# Designing a minibinder against a Klebsiella YbaK/aminoacyl-tRNA synthetase-associated domain-containing protein

Our target is a YbaK/aminoacyl-tRNA synthetase-associated domain-containing protein from Klebsiella.

Here is the target sequence: MEKHVVNQQELFNLFNELDIDYRYIEHPAMHSVRDKAHHAVSLPAQLLKNMLLKNSSGRHFYLYILDGEKRADLKALASEIGESRLSLATAGELKLLMSLQPGEVTPFALLNDTEQKIQVLLDISVDEQKLLGFHPLINTATVCISPADLQQFLRYSRHLSRRVGDIAGN

And here is our starting binder: SEEEFLEILEDLRDAARDLMKEGEVSLEGLYEYAVIHLYLVDSIPIEDLSEEQKERVKKVVYDVYKEEKEKQQ

This is the structural model for those sequences.
Amino acid sequence: MEKHVVNQQELFNLFNELDIDYRYIEHPAMHSVRDKAHHAVSLPAQLLKNMLLKNSSGRHFYLYILDGEKRADLKALASEIGESRLSLATAGELKLLMSLQPGEVTPFALLNDTEQKIQVLLDISVDEQKLLGFHPLINTATVCISPADLQQFLRYSRHLSRRVGDIAGN
Amino acid sequence: SEEEFLEILEDLRDAARDLMKEGEVSLEGLYEYAVIHLYLVDSIPIEDLSEEQKERVKKVVYDVYKEEKEKQQ
Repeated sequence: MEKHVVNQQELFNLFNELDIDYRYIEHPAMHSVRDKAHHAVSLPAQLLKNMLLKNSSGRHFYLYILDGEKRADLKALASEIGESRLSLATAGELKLLMSLQPGEVTPFALLNDTEQKIQVLLDISVDEQKLLGFHPLINTATVCISPADLQQFLRYSRHLSRRVGDIAGN
Repeated sequence: SEEEFLEILEDLRDAARDLMKEGEVSLEGLYEYAVIHLYLVDSIPIEDLSEEQKERVKKVVYDVYKEEKEKQQ
């Protein structure tokens, strides 16, 4: 029996219910970093990377959101959050928890994590002064929302978030 | 730089070993995982690598695959 997977219509209905002010921008499918970089100059939002990570036991999952140009230092991140090791969740885990394929990760799919198994990590590279761009459950569009609206969405979905990446303690 | 690429290859080797230990993975599946890992973690799409660099990635993947399959005999 297939569990319910949130669709785009349900997502937009939720945005309207929560008074989230979003912009919807259609574009060709973005398959690579080069494709994303090409479209980044035309989007009124920061281009981000979203990764589903797991700890060494595979019992703790993290959605790591960072600037699209930043290399992820998973060893440093693990140390910062008190994990011995972090690695990419498998395609099976991504499908099970978020109903997504690799490369399609978006915080909006947290609506599919009904048991709240995923904690959100927001890298310091996520700009608090810009709109943030995320796929609205399809890769041929980008939704642009404010950081405040992202936080409202996360609260609604009952996913805790934490800022990370301040290794120097500033 | 070559130093940075060597570090990327070592990280990729470790990640591939971890995936192989979690269950049965085909050689093709391990390579697909490596490509995804390069993109997400290192911000390097496979098409941006030189042919020499691509061959080094393939060698890492093959070496891990062979190593882990021998352990499963």

Every structure we discuss is computed, and the effect of each swap is inferred from those predictions, not measured.

## 1. Aspartate 48 to alanine

We begin by changing the binder's aspartate 48 to alanine, and no effect on affinity is expected. Asp48 sits in a loop and forms a salt bridge with the target's Arg34. Alanine has neither the charge nor the reach, and makes no lasting contact. So this bridge appears to contribute little, perhaps because water competes well for both charges. The starting binder remains our best so far, which we will call the incumbent.

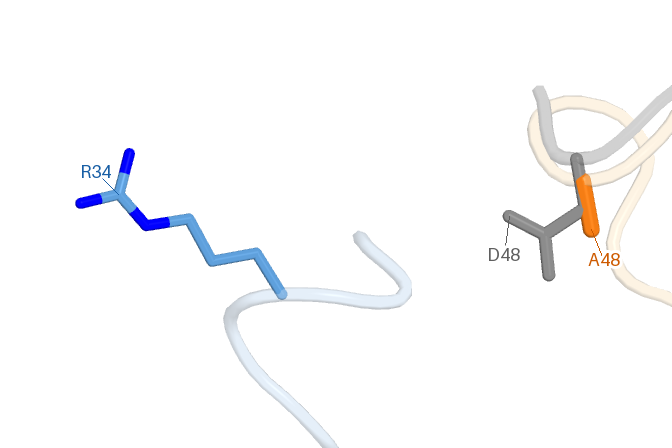
Aspartate 48 to alanine beside the target's Arg34, with the old side chain in gray, the new one in orange and target residues in blue. Throughout, dashed lines are the polar contacts of just the one model drawn; some don't hold up in repeat predictions, and the text doesn't count them.

## 2. Serine 43 to asparagine

Judged against the incumbent, serine 43 to asparagine confers improved predicted binding. The binder's Ser43, in the same loop, hydrogen bonds to the target's Lys49. Asparagine keeps that bond and adds one to the backbone of the target's Glu69. Its amide can donate and accept at once, which plausibly suits a spot offering both a lysine and available backbone. Elsewhere, the binder's Tyr33 now rests against the target's Leu88 and hydrogen bonds to its backbone. We carry Asn43 forward.

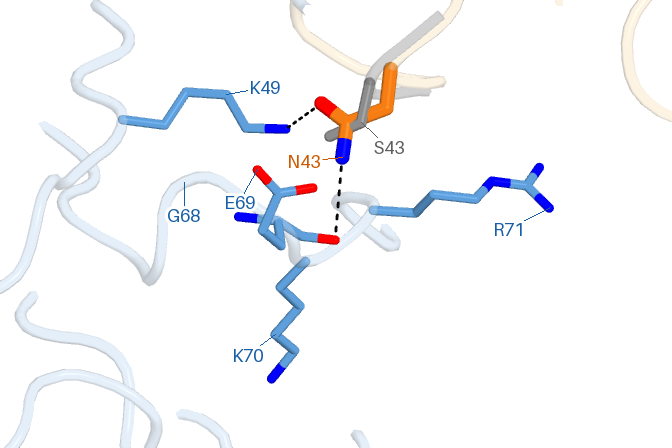
Serine 43 to asparagine, with the target's Lys49 and Gly68 through Arg71.

## 3. Valine 41 to tryptophan

The binder bearing valine 41 to tryptophan falls far short of the incumbent in the prediction. Val41, on the binder's second helix, makes a backbone-to-backbone hydrogen bond with the target's Ala72, while its side chain nestles against the target's Ala72, Leu74 and Leu88. With tryptophan, we get no reliable bound arrangement to inspect. The likely explanation is size: an indole in a space suited to valine would push the backbones apart. We keep the valine.

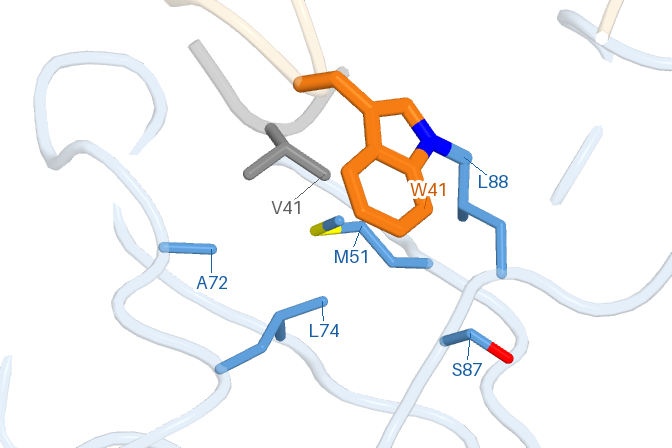
Valine 41 to tryptophan, with the target's Met51, Ala72, Leu74, Ser87 and Leu88.

## 4. Aspartate 42 to glutamate

Next door, aspartate 42 to glutamate is expected to leave affinity intact. The binder's Asp42 forms a salt bridge with the target's Arg71, and glutamate does the same. Arginine is flexible enough that it can presumably accommodate the extra carbon. The binder's Ile8 loses touch with that arginine and its Asn43 meets the target's Val33, with no net benefit. The incumbent stands.

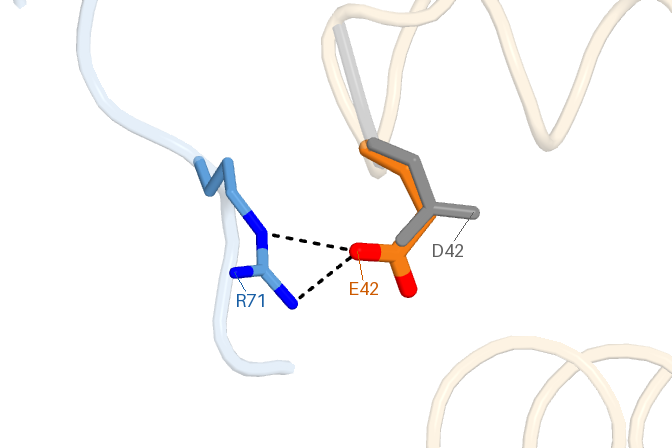
Aspartate 42 to glutamate beside the target's Arg71.

## 5. Glutamate 52 to aspartate

For glutamate 52 to aspartate, we expect no effect on affinity. This position is on the binder's third helix, and neither residue makes a persistent contact with the target. We have shortened a side chain and kept its charge, with no interaction at stake. Glu52 stays.

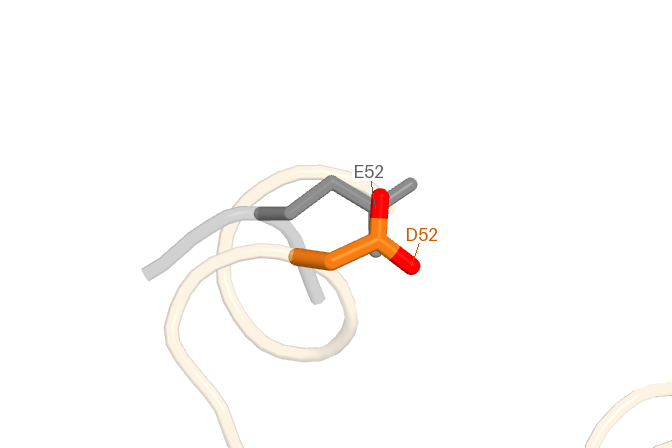
Glutamate 52 to aspartate, with no target residue near enough to draw.

## 6. Swaps at 18, 33, 40 and 41

Now we combine aspartate 18 to alanine, tyrosine 33 to arginine, leucine 40 to tyrosine and valine 41 to serine. Against the incumbent, predicted binding is greatly diminished, and no convincing complex emerges.

Consider what these binder residues do in the incumbent. Asp18, on the first helix, pairs with the target's Arg85. Tyr33, Leu40 and Val41, on the second, all lean on the target's Leu88, and the backbone of Leu40 hydrogen bonds to the target's Lys49. Putting a charge, a bulkier ring and a small hydroxyl around Leu88 could well spoil that nonpolar patch, but we cannot single out a culprit. We keep none of these swaps.

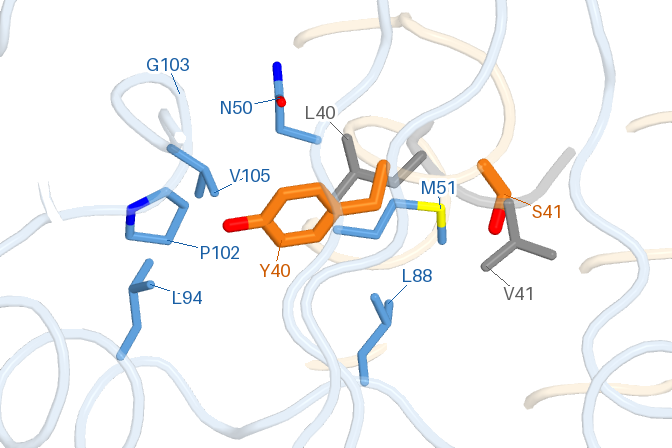
Leucine 40 to tyrosine and valine 41 to serine, with target residues including Met51, Leu88 and Pro102.

## 7. Aspartate 42 to leucine

The binder bearing aspartate 42 to leucine is predicted to perform like the incumbent. The salt bridge to the target's Arg71 disappears, and Leu42 hydrogen bonds to that arginine through its own backbone instead. The bridge from the binder's Asp11 to the target's Lys75 goes too. Apparently, then, position 42 does not need a negative charge. With nothing gained, we stay with Asp42.

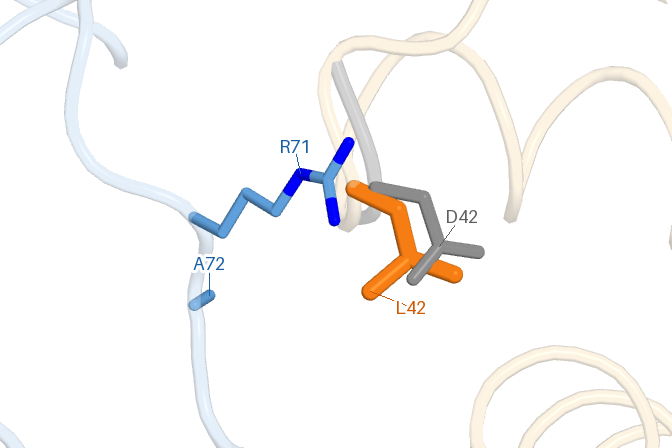
Aspartate 42 to leucine, with the target's Arg71 and Ala72.

## 8. Swaps at 18, 19, 33 and 43

Together, aspartate 18 to asparagine, leucine 19 to valine, tyrosine 33 to tryptophan and asparagine 43 to glycine are expected to lower affinity.

On the binder's first helix, Asn18 trades the salt bridge with the target's Arg85 for a hydrogen bond, and Val19, like the leucine before it, only grazes the target. The binder's Trp33 keeps the bond to the backbone of the target's Leu88 but no longer packs against that residue. Gly43, with no side chain, gives up the bonds to the target's Lys49 and Glu69. The losses at 33 and 43 are reasonable suspects, though this design cannot separate them. The incumbent holds.

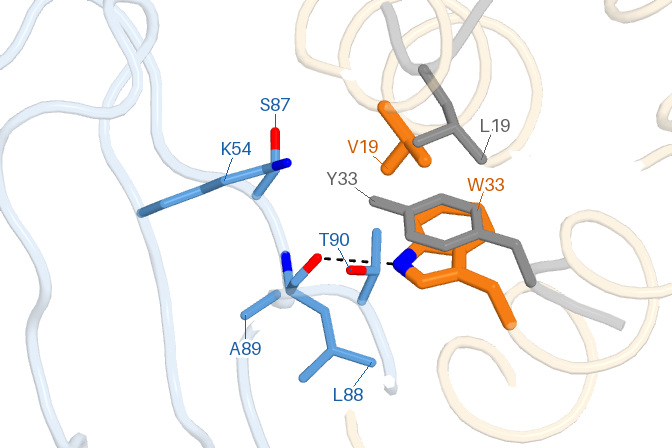
Tyrosine 33 to tryptophan and leucine 19 to valine, with the target's Lys54 and Ser87 through Thr90.

## 9. Swaps at 18, 33, 37 and 40

Here we have aspartate 18 to tyrosine, tyrosine 33 to alanine, histidine 37 to glutamate and leucine 40 to arginine. The predicted effect on affinity is severely detrimental.

In the incumbent, the binder's Asp18 pairs with the target's Arg85, while its Tyr33, His37 and Leu40 gather around the target's Leu88. We have removed the tyrosine ring and placed charges beside a greasy side chain, where shedding their water would be costly. That is only an inference, since there is no trustworthy complex to examine and no swap is isolated. We discard the set.

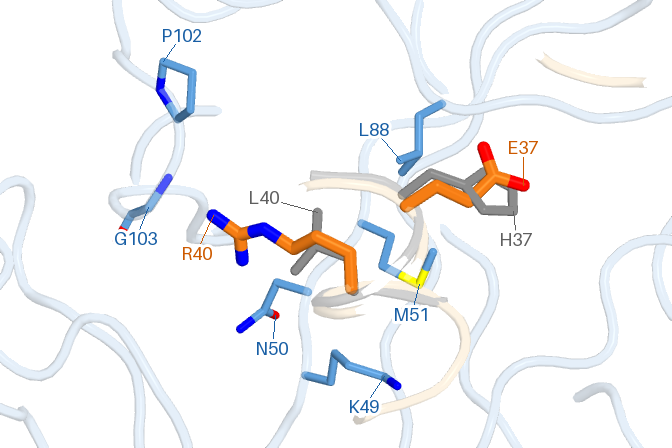
Leucine 40 to arginine and histidine 37 to glutamate, with target residues including Lys49, Met51 and Leu88.

## 10. Swaps at 22, 33, 43 and 47

Judged against the incumbent, glutamate 22 to aspartate, tyrosine 33 to phenylalanine, asparagine 43 to glutamine and glutamate 47 to isoleucine confer much weaker predicted binding. Again, the binder finds no dependable placement.

Most of these swaps look conservative, but think about geometry. A shorter acid at binder position 22 may not reach the target's Lys54. Phe33 lacks the hydroxyl that tyrosine can offer to the backbone of the target's Leu88. Gln43 may overshoot asparagine's partners. The binder's Glu47, meanwhile, only brushes the target's Ser32. Any combination could be responsible, and nothing is carried forward.

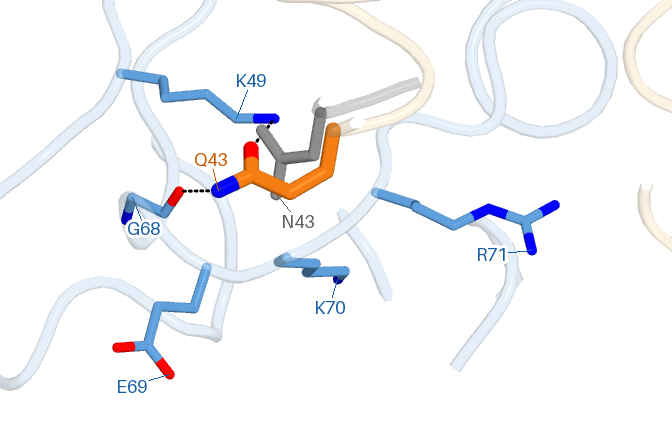
Asparagine 43 to glutamine, with the target's Lys49 and Gly68 through Arg71.

## 11. Isoleucine 36 to glutamine

The binder bearing isoleucine 36 to glutamine is predicted to outperform the incumbent. Ile36, on the binder's second helix, hardly reaches the target's Leu88 and Pro102. Glutamine extends farther and settles against Pro102, so its length may matter more here than being nonpolar.

The neighbors shift as well. The binder's Tyr39 now packs against the target's Lys49 and its Asn43 against the target's Arg71, while its Val41 leaves the target's Leu88. The binder's Glu47 also comes near the target's like-charged Asp35, so not every shift looks helpful. Gln36 joins Asn43 in the new incumbent.

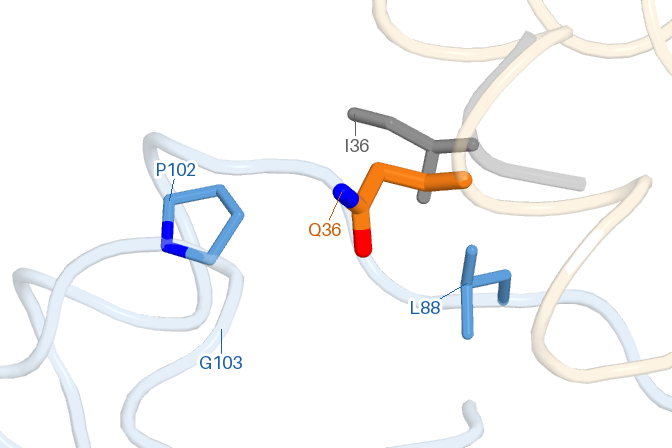
Isoleucine 36 to glutamine, with the target's Leu88, Pro102 and Gly103.

## 12. Tyrosine 39 to asparagine

Tyrosine 39 to asparagine is expected to leave affinity where it is. From the binder's second helix, Tyr39 lies against the target's Ser32 and Lys49 and hydrogen bonds to the backbone of the target's Val33. Asparagine gives that up and bonds to the backbone of the target's His31. This target loop seems content with either a large ring or a small amide. We keep the incumbent.

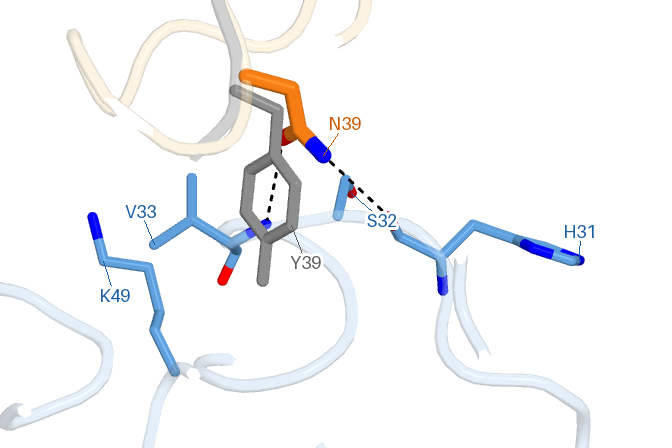
Tyrosine 39 to asparagine, with the target's His31, Ser32, Val33 and Lys49.

## 13. Aspartate 48 to glutamine

From aspartate 48 to glutamine, no effect on affinity is expected. The binder's Asp48 both touches the target's Arg34 and pairs with its charge, whereas glutamine makes no stable contact. Just as with alanine, the bridge appears dispensable. Asp48 stays, since replacing it gains nothing.

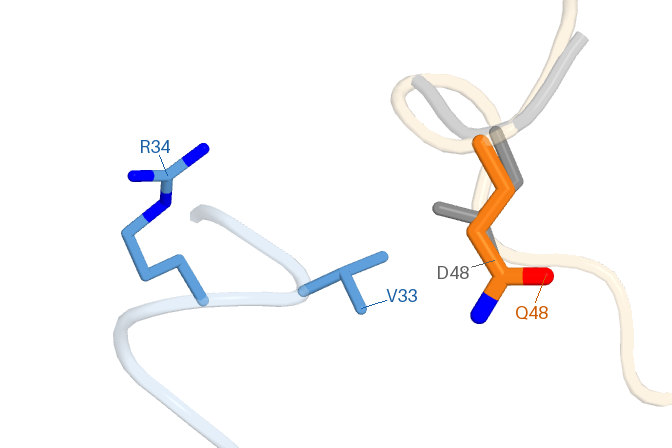
Aspartate 48 to glutamine, with the target's Val33 and Arg34.

## 14. Aspartate 42 to tryptophan

Compared with the incumbent, aspartate 42 to tryptophan confers no change in predicted binding. In place of the salt bridge, Trp42 lies against the target's Arg71 and hydrogen bonds to it through the binder's backbone. The binder's Glu4 picks up a bridge to that arginine, while its Asn43 loses the bond to the target's Lys49. Notice that tryptophan is tolerated here, right beside position 41, which suggests that 42 faces open space. The incumbent is unchanged.

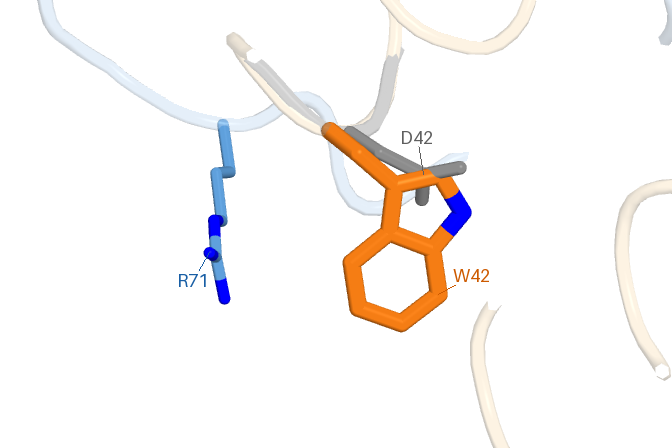
Aspartate 42 to tryptophan beside the target's Arg71.

## 15. Tyrosine 33 to alanine

The binder bearing tyrosine 33 to alanine badly underperforms the incumbent in the prediction. Alanine loses both the packing against the target's Leu88 and the hydrogen bond to its backbone. The binder's His37 and Val41 move in on Leu88, evidently without compensating, and its Tyr39 and Asn43 lose contacts with the target's Lys49.

Because this swap comes alone, we can infer that Tyr33 is an anchor. Its loss might be enough to explain design 9, and it is also replaced in designs 6, 8 and 10, so be cautious about blaming the other swaps there. We keep the tyrosine.

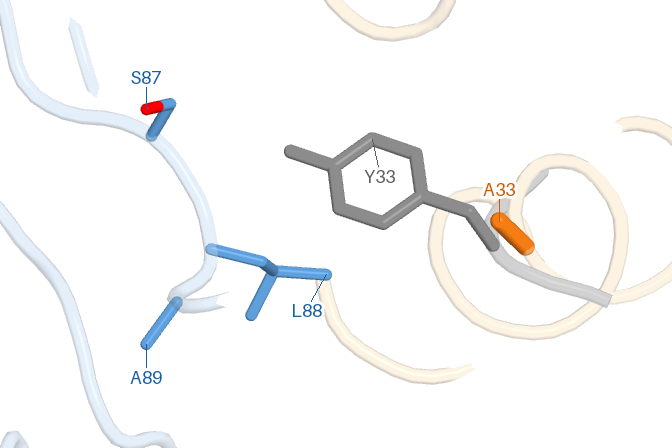
Tyrosine 33 to alanine, with the target's Ser87, Leu88 and Ala89.

## 16. Leucine 40 to isoleucine

Leucine 40 to isoleucine is expected to lower affinity. Both binder residues hydrogen bond through their backbone to the target's Lys49 and pack against the target's Met51 and Leu88, so their own contacts do not explain the drop. Nearby, however, the binder's Tyr39 and Asn43 lose some packing. Isoleucine branches closer to the backbone, which may nudge this stretch out of place. Leu40 stays.

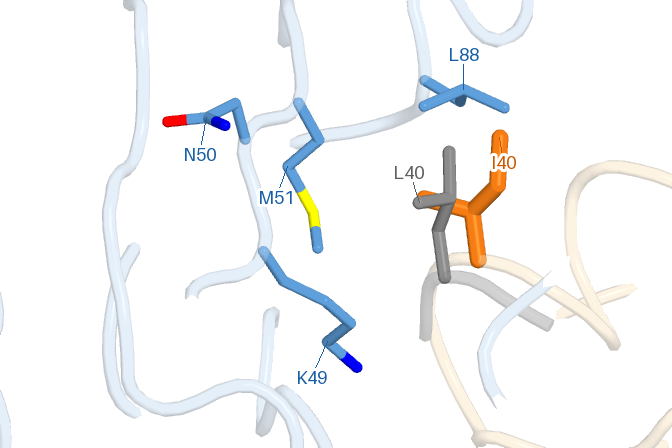
Leucine 40 to isoleucine, with the target's Lys49, Asn50, Met51 and Leu88.

## 17. Swaps at 18, 22, 39 and 42

Take aspartate 18 to tyrosine, glutamate 22 to glutamine, tyrosine 39 to asparagine and aspartate 42 to histidine. Their joint predicted effect on affinity is beneficial.

The binder's Tyr18 replaces a salt bridge with packing against the target's Arg85 and Ser87, plus a hydrogen bond to the backbone of the target's Ser56. The binder's Asp14 takes over the bridge to Arg85. Gln22 holds the target's Lys54 by a hydrogen bond rather than a salt bridge, and removes a negative charge from beside the target's Glu93. Asn39 rests on the target's Ser32, and His42 just skims the target's Arg71. The binder's Asn43 also gains a bond to the backbone of the target's Lys70.

Since Asn39 alone is neutral and position 42 is permissive, the first-helix swaps are the tempting explanation, but neither is tested alone. All four go into the new incumbent.

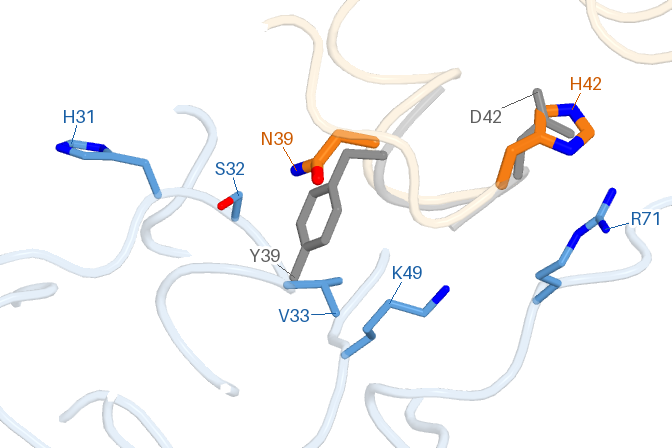
Tyrosine 39 to asparagine and aspartate 42 to histidine, with the target's His31, Ser32, Val33, Lys49 and Arg71.

## 18. Lysine 71 to alanine

Judged against the incumbent, lysine 71 to alanine leaves predicted binding unchanged. The binder's Lys71 is on its third helix, and neither it nor alanine engages the target in any sustained way. As at position 52, there is no contact to lose. We keep the lysine.

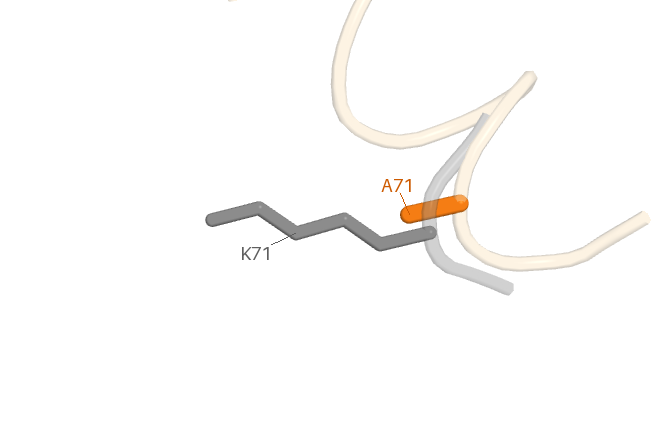
Lysine 71 to alanine, with no target residue close enough to draw.

## What this target wants

Our best binder overall is design 17, carrying Tyr18, Gln22, Gln36, Asn39, His42 and Asn43. Its modelled interface is confident, and it is predicted to bind far better than the starting design.

Here is its sequence: SEEEFLEILEDLRDAARYLMKQGEVSLEGLYEYAVQHLNLVHNIPIEDLSEEQKERVKKVVYDVYKEEKEKQQ

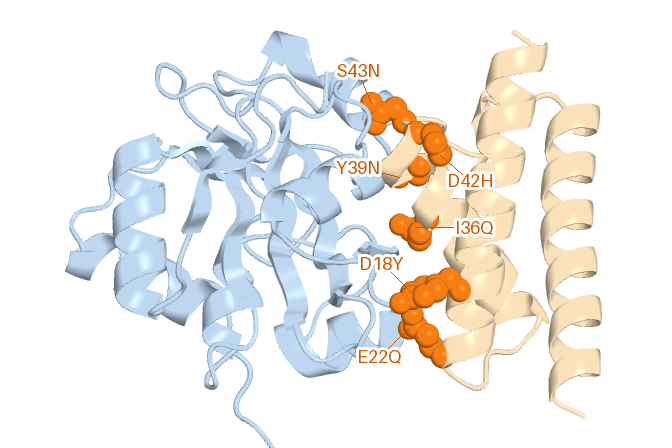
The final complex, with the target in pale blue, the binder in pale orange and side chains that differ from the start as orange spheres.

So what do the predictions favor? Above all, they favor a closely fitted second helix. The binder wants tyrosine at 33, packing against the target's Leu88 and bonding to its backbone. It wants leucine at 40, against the target's Met51 and Leu88, and a compact valine at 41, against the target's Ala72 and Leu74.

Around that core, the predictions favor neutral polar side chains with the reach to meet their partners. The binder's Gln36 extends to the target's Pro102, and its Asn43 bonds to the target's Lys49 and the backbone from Gly68 to Lys70. The binder's Tyr18 and Gln22 look useful too, though their support comes only from a combined design.

Binder positions 39, 42 and 48 are forgiving, as are 52 and 71, and the salt bridges from 42 and 48 appear optional. What the predictions tell us to avoid is stripping the ring from 33, putting a bulky residue at 41, moving the branch point at 40 and, more tentatively, crowding charges around the target's Leu88.